Researcher: The target is the addiction module antidote protein of the bacterial HigA family: MAMKKPPHPGRQIRTALEAAGMNITDGAAHLGVTRNTLSRVVNGLAGISPEMAIRLAKAFGGTPDIWVRMQAGYDLAQAMAHQDKIKVTPLKYAQTGKEIRVD

The starting nanobody, numbered sequentially along its chain, is: QVQLQESGGGLVQAGGSLRLSCAASAADISSFLLGWYRQAPGKERAAAAAAFPDGSTNAADSVKGRFTISRDNAKNTVYLQMNSLKPEDTAVYYCAALVVNPEPTLYWGQGTQVTVSS

Predicted complex (target, then binder):
């Protein structure tokens, strides 16, 4: 079940940095990325890439899957807030005993 | 749920040493980020040292070279070796564990007092 309003993934990374006693500069050095790269993710201007998820798991724990799913859950929640604007045409099946065939 | 219990605090003369211990009530701490924090009178709680899951460590600039964090995963214990203690190291020291499963959650100990007399 997706959370209705998960925290922004950057907040979760900030929690981990604080636990490690690191500011963004120290965290970036530890993670092997530039300060700007980490700052953008922490401040919500970029998402957690698969590579970043691997780095976060090695540094702070969990698995890369946990960090990737954290981002995906957030993105889904944001999209769900505007789901009424996302339109799809329902699939229709043949009437009176026939199925629609697609080649 | 992780419970943490610190021990080893006390009164020590400037220039002396103390070793703090923190026992964790978990089956396996190897994946935890473990840390020691301190709160001096009238100050905010601040990180002193951290032990990362990958085996690396870090320490705040103010204690670098004097404080060493270590972990013993087999005993579910983390240590803080404090050398060359100064009066400004006087604080309540807290053990903390960051557990990522699935959301990062920070667990705290009750704290142990360290007092460094001049």
């Amino acid at each position: 079940m997706a959370m209705k309003k998960p925290p922004h993934p950057g907040r979760q990374i900030r929690t981990a940095l604080e636990a490690a006693g690191m500011n963004i500069t120290d965290g970036a050095a530890h993670l092997g990325v530039t300060r700007n790269t980490l700052s953008r993710v922490v401040n919500g201007l970029a998402g957690i890439s698969p590579e970043m998820a691997i780095r976060l798991a090695k540094a702070f724990g969990g698995t890369p899957d946990i960090w990737v799913r954290m981002q995906a859950g957030y993105d889904l929640a944001q999209a769900m807030a505007h789901q009424d604007k996302i339109k799809v045409t329902p699939l229709k099946y043949a009437q009176t005993g026939k199925e629609i065939r697609v080649d | 749920q992780v419970q943490l219990q610190e021990s080893g605090g006390g009164l020590v003369q400037a220039g002396g040493s103390l070793r703090l211990s923190c026992a964790a009530s978990a089956a396996d701490i190897s994946s935890f980020l473990l840390g020691w924090y301190r709160q001096a009178p009238g100050k905010e709680r601040a990180a002193a040292a951290a032990a990362f899951p990958d085996g690396s460590t870090n320490a705040a600039d103010s204690v670098k070279g004097r404080f060493t964090i270590s972990r013993d995963n087999a005993k579910n214990t983390v240590y803080l070796q404090m050398n060359s203690l100064k009066p400004e190291d006087t604080a309540v020291y807290y053990c903390a564990a960051l557990v990522v499963n699935p959301e990062p959650t920070l667990y705290w100990g009750q704290g142990t007092q360290v007092t460094v007399s001049s």

Modeller: Every structure and binding effect here is computed, and none is measured.

Researcher: The first step is N58R in the binder's CDR2, where the asparagine only grazes target M22. Is binding impaired?

Modeller: Not at all; it's predicted to be enhanced, and this becomes the incumbent, the best design so far. The arginine lies against target M22 and D26 and forms a salt bridge with D26. Its length and positive charge probably let it use an acid that asparagine leaves unpaired.

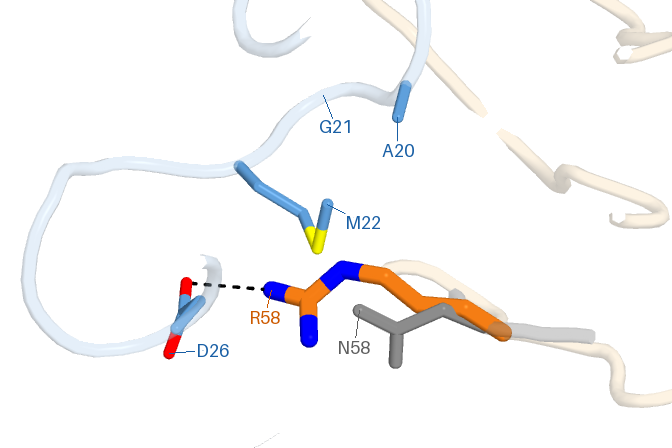
N58R beside target M22 and D26, with the old side chain gray, the new one orange and target residues blue. Only one of the repeated predictions is pictured each time, with dashes for its possible hydrogen bonds; the text counts only contacts that most of the models share.

Researcher: In CDR1, S31 brushes target F60, G61 and G62. Summarise the consequence of S31N.

Modeller: Enhanced binding is predicted, so N31 is carried forward. It rests on target G61 and G62 and hydrogen-bonds to the G62 backbone. Glycines leave a loop's backbone exposed, which likely suits an amide with more reach than serine.

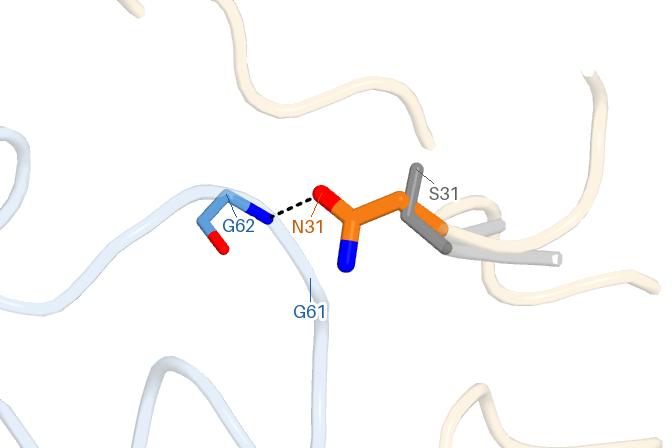
S31N with target G61 and G62.

Researcher: P53 in CDR2 sits against target A59 and F60. Would P53Y compromise the hold?

Modeller: Yes, severely in the model, so proline stays. Tyrosine touches target G61 and hydrogen-bonds to the target's K58 backbone, but gives up the proline's contacts. Binder N31 also loses its bond to G62, and binder F52 leaves target H30. Despite gains elsewhere, the large ring seems to unsettle its neighbours.

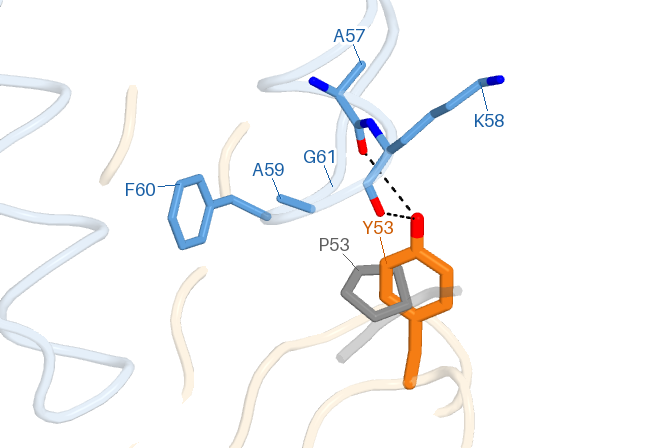
P53Y near target K58, A59, F60 and G61.

Researcher: Binder R58 has its salt bridge and its contact with target M22. Does R58K bind less well than the incumbent?

Modeller: No, about as well by prediction, and arginine is retained. Lysine keeps both the M22 contact and the bridge to target D26, suggesting that either long, positive side chain serves.

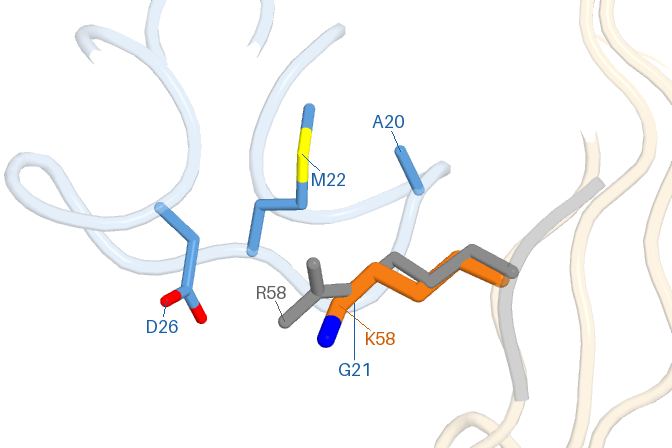
R58K with target M22 and D26.

Researcher: P104 in CDR3 contacts target Q12, W67 and M70. Should I expect P104A to boost binding?

Modeller: Yes, a boost is predicted, and A104 joins the incumbent. It gives up W67 and M70 but stays against Q12, now with a hydrogen bond from its own backbone. Proline has no backbone NH and restricts the loop's shape, so removing it plausibly allows that bond.

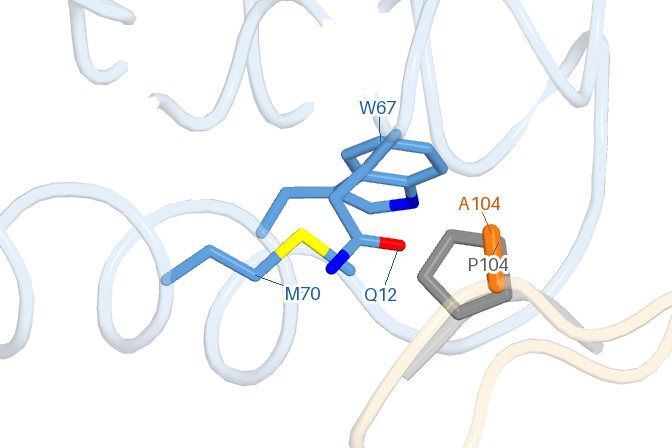
P104A with target Q12, W67 and M70.

Researcher: L98, also in CDR3, covers target A16 and A19. Does L98A improve binding?

Modeller: No, predicted binding becomes much worse, and leucine stays. Alanine makes no lasting contact, and binder L33 trades target F60 for A16. Those helix alanines offer only methyl groups, so the binder probably has to supply the hydrophobic bulk.

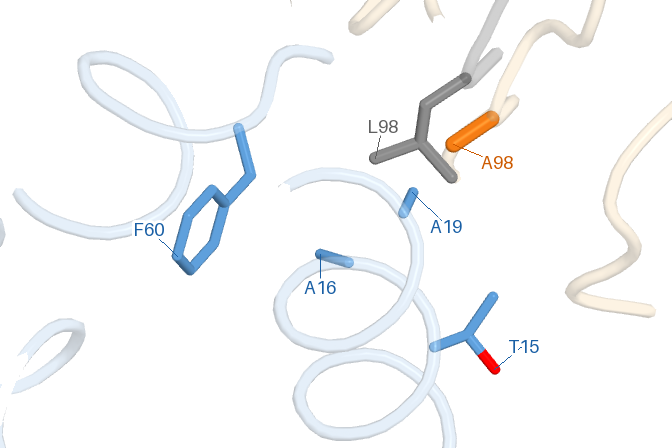
L98A opposite target T15, A16, A19 and F60.

Researcher: Binder A104 touches target Q12 and bonds to it through its backbone. Is binding impaired by A104D?

Modeller: Yes, heavily in the prediction, so it is dropped. Aspartate hydrogen-bonds to target T15 instead of Q12, while binder E103 loses Q12 and binder L98 loses target A19. The new polar partner appears to come at the cost of the loop's fit.

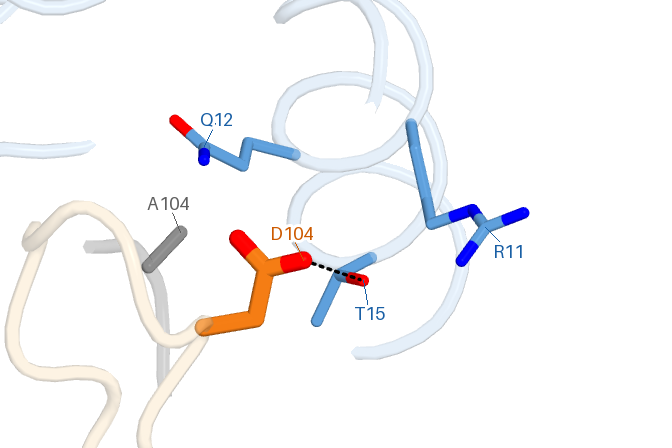
A104D near target R11, Q12 and T15.

Researcher: L33 in CDR1 nestles against target A19, A20 and F60. What is the consequence of L33F?

Modeller: Reduced binding is expected, and the incumbent stands. Phenylalanine reaches the same three residues, but binder A50 loses target A20 and binder L98 loses A19. The ring may prop the surfaces apart.

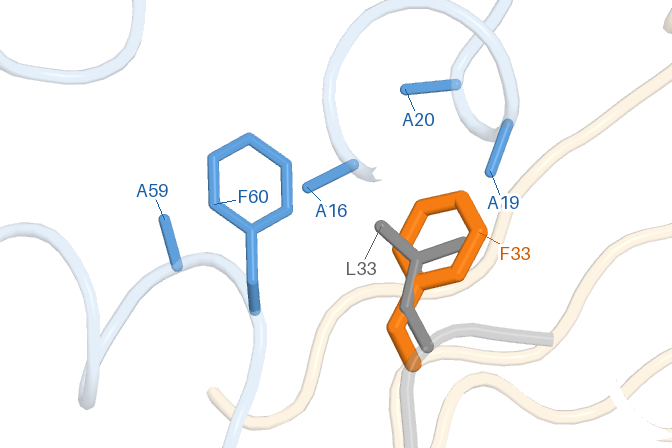
L33F with target A19, A20 and F60.

Researcher: Take F52Y/A104G. In CDR2, F52 contacts target A20, M22 and H30, while A104 holds target Q12. Would the pair weaken the hold?

Modeller: Likely so; the prediction is far worse, and neither is kept. The model finds no reliable arrangement of the complex, so contacts can't explain it. A hydroxyl at a largely hydrophobic patch or a floppier CDR3 could each hurt.

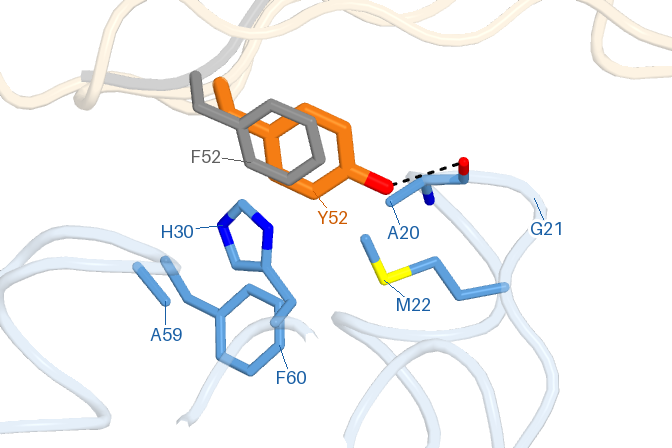
F52Y near target A20, M22, H30 and F60.

Researcher: P102 in CDR3 only skims target I66 and M70. Does P102N bind less well?

Modeller: No, the model has it roughly level, and proline remains. Asparagine merely brushes M70, and a few neighbouring contacts shift. This position seems peripheral.

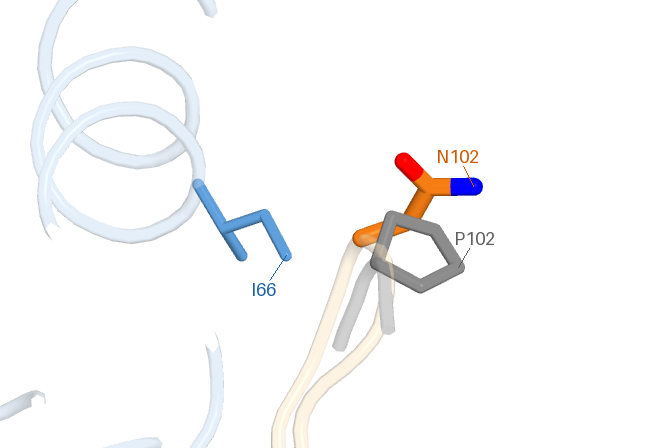
P102N near target I66.

Researcher: Now L33F/F52Y, replacing the leucine on target A19, A20 and F60 and the phenylalanine on A20, M22 and H30. Should I expect a boost?

Modeller: No, expect a steep decline; both are discarded. F33 keeps the leucine's partners, but binder Y52 and A50 both lose target A20, and new contacts with target K58 don't compensate. L33F alone costs less, so the tyrosine probably adds to the damage, perhaps through crowding.

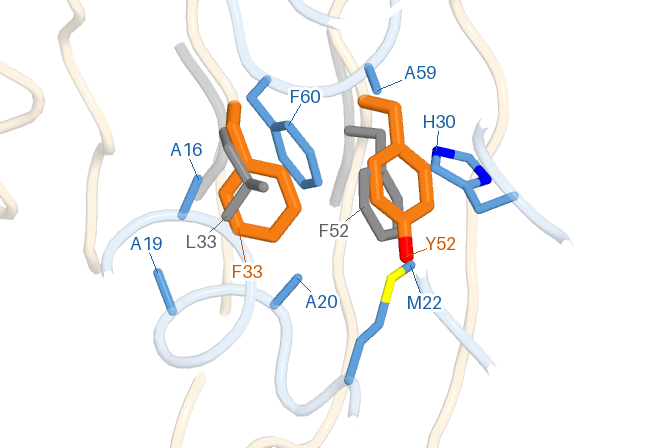
L33F/F52Y with target A19, A20, M22, H30 and F60.

Researcher: D54 in CDR2 hardly meets target K58, and L98 covers target A16 and A19. Does D54E/L98M improve binding?

Modeller: No, it is computed to be much worse, and the incumbent stays. Glutamate only grazes target H30 and K58. Methionine lies on target T15 and A16, leaving A19, and binder L33 loses target A20. Disturbed packing along this helix may be responsible, but neither mutation is isolated.

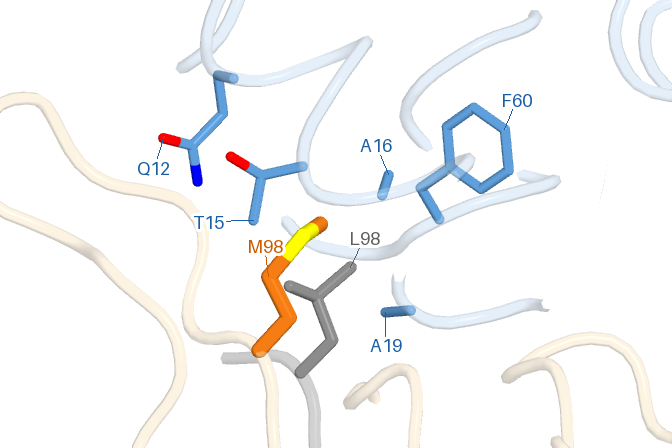
L98M with target T15, A16 and A19.

Researcher: In the incumbent, binder R58 touches target M22, bridges to D26 and hydrogen-bonds to the G21 backbone. Is binding impaired by R58M?

Modeller: Yes, it's predicted to be impaired, so arginine stays. Methionine keeps only the M22 contact. Since lysine is tolerated, the missing charge is the likely cause.

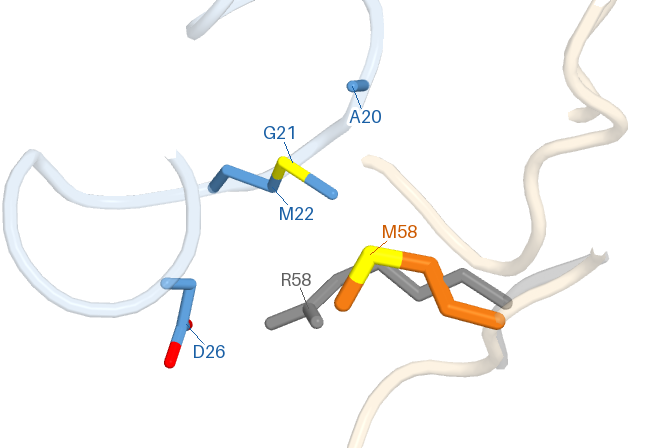
R58M with target G21, M22 and D26.

Researcher: Summarise L98M/A104P, which replaces the leucine on target A16 and A19 and the alanine bonded to target Q12.

Modeller: Reduced binding in the model, so neither is adopted. Methionine this time covers A16, A19 and target F60, while proline touches Q12 without the backbone bond. Undoing the earlier gain at 104 could account for the decline, leaving methionine's share uncertain.

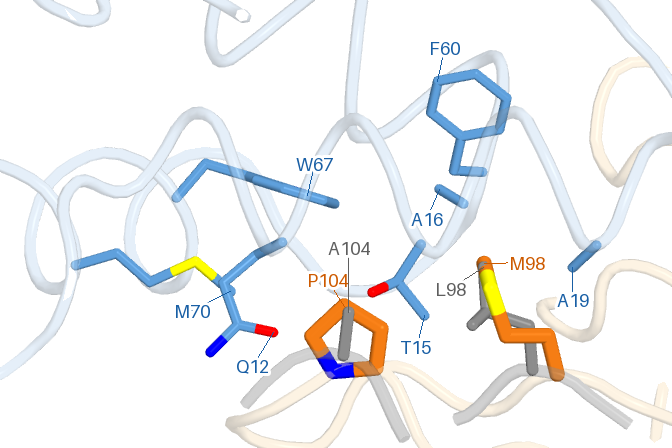
L98M/A104P with target Q12, A16, A19 and F60.

Researcher: Would D54F/A104S compromise the hold? Binder D54 has only its faint contact with target K58, and A104 its backbone bond to target Q12.

Modeller: Yes, the predicted loss is large, and the pair is set aside. Phenylalanine leans on K58 and serine hydrogen-bonds to Q12, but binder L98 loses target A19 and binder E103 loses Q12. A104D shows those losses too, hinting that polar side chains shift this loop, though D54F could equally be responsible.

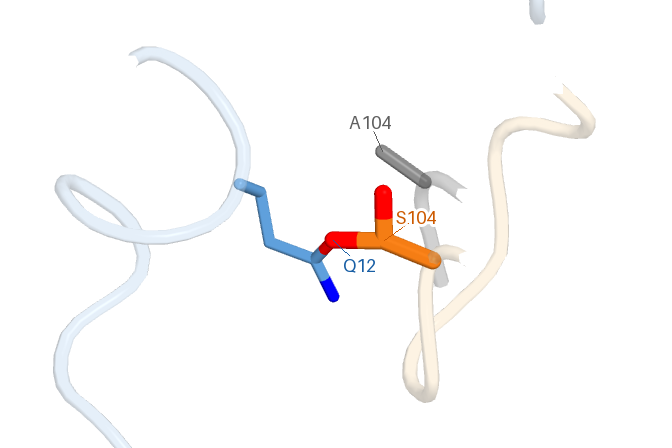
A104S with target Q12.

Researcher: Consider L33V/F52M. Binder L33 contacts target A19, A20 and F60, and F52 contacts A20, M22 and H30. Does it bind less well than the incumbent?

Modeller: No, it's predicted to bind better and becomes the incumbent. Valine keeps all three partners, and methionine keeps A20 and M22. Target H30 now hydrogen-bonds to binder D54, and the binder's framework Y37 gains a bond to the backbone of target E18. Slimmer hydrophobic side chains may let the surfaces settle together, but the credit belongs to the pair.

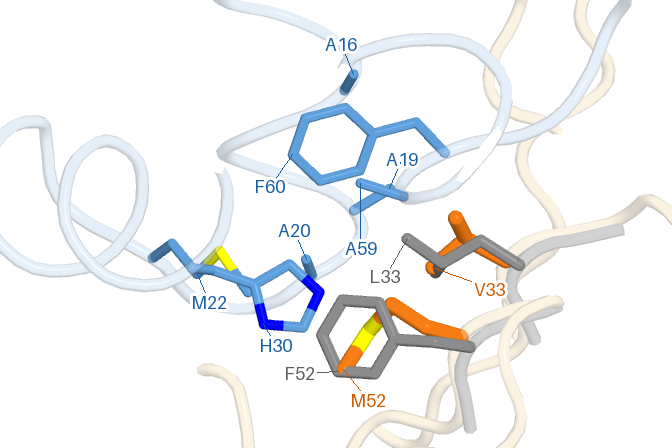
L33V/F52M with target A19, A20, M22, H30 and F60.

Researcher: Binder N31 rests on target G61 and bonds to the G62 backbone. Should I expect a boost from N31L?

Modeller: No, expect a decline; asparagine stays. Leucine is similar in size but only brushes target F60, G61 and G62. Its side chain cannot hydrogen-bond, which probably explains the loss.

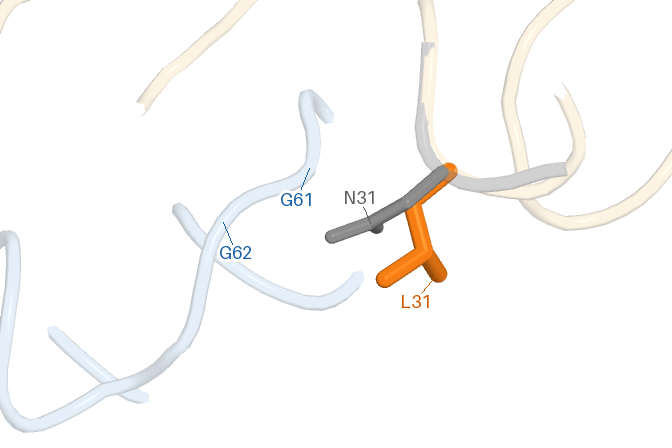
N31L with target G61 and G62.

Researcher: Does N31V, replacing that same bonded asparagine, improve binding?

Modeller: No, modelled binding worsens, and it isn't kept. Valine just skims target F60 and G61. A smaller hydrophobic group apparently cannot replace the amide's bond either.

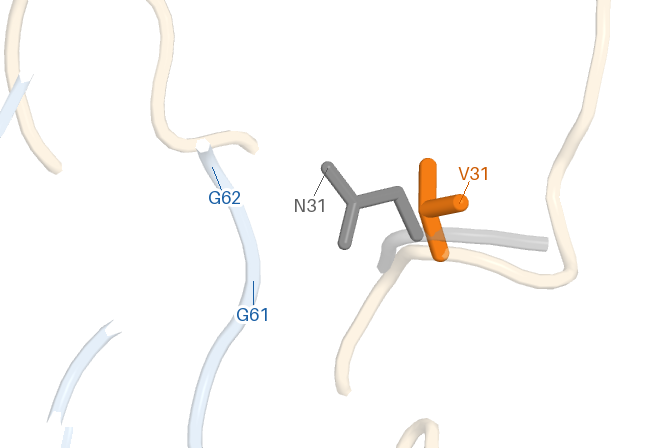
N31V with target G61 and G62.

Researcher: N31W/A104I replaces the binder residues bonded to target G62 and Q12. Is binding impaired?

Modeller: Yes, badly in the prediction, so both are rejected. Tryptophan makes only glancing contact with target F60 and G61. Isoleucine reaches target Q12, W67 and M70, much as the original proline does, without the backbone bond. Losing both hydrogen bonds is a plausible cause, though the shares can't be separated.

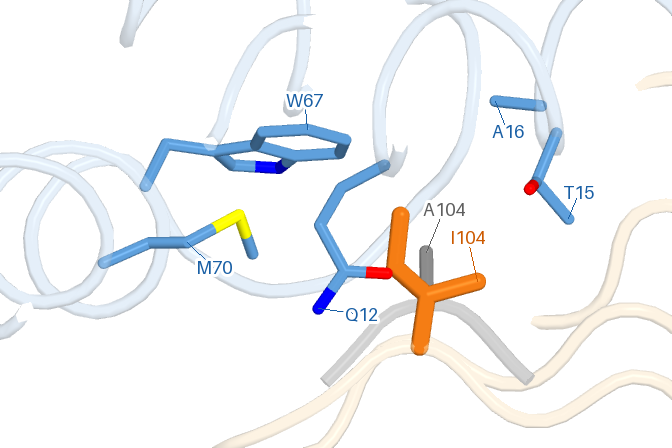
A104I with target Q12, W67 and M70.

Researcher: Which design is best overall?

Modeller: The one carrying S31N/L33V/F52M/N58R/P104A, predicted to bind far better than the start, with a confidently modelled interface: QVQLQESGGGLVQAGGSLRLSCAASAADISNFVLGWYRQAPGKERAAAAAAMPDGSTRAADSVKGRFTISRDNAKNTVYLQMNSLKPEDTAVYYCAALVVNPEATLYWGQGTQVTVSS

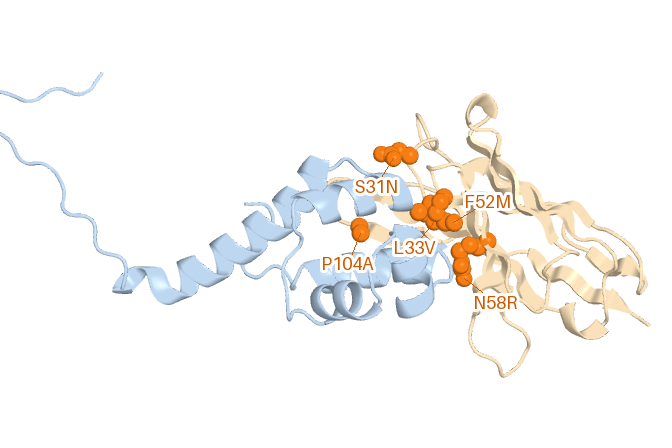
The whole final complex, with the target pale blue, the binder pale orange and side chains that differ from the start as orange spheres.

Researcher: What does this target want from a binder?

Modeller: The predictions favor moderately sized hydrophobic side chains over target A16, A19, A20, M22 and F60: leucine at binder 98, valine at 33 together with methionine at 52, and proline at 53. Binder Y37, A50, V100 and L106 also contribute contacts, though no step tests them.

Around that core, they favor a long positive side chain at binder 58 for target D26, asparagine at 31 for the target's G62 backbone, and alanine at 104, whose backbone bonds to target Q12. Binder 102 seems more tolerant.

They argue against phenylalanine at binder 33, tyrosine at 53 and probably 52, shrinking 98 to alanine, hydrophobic replacements at 31 or 58, and proline or aspartate at 104.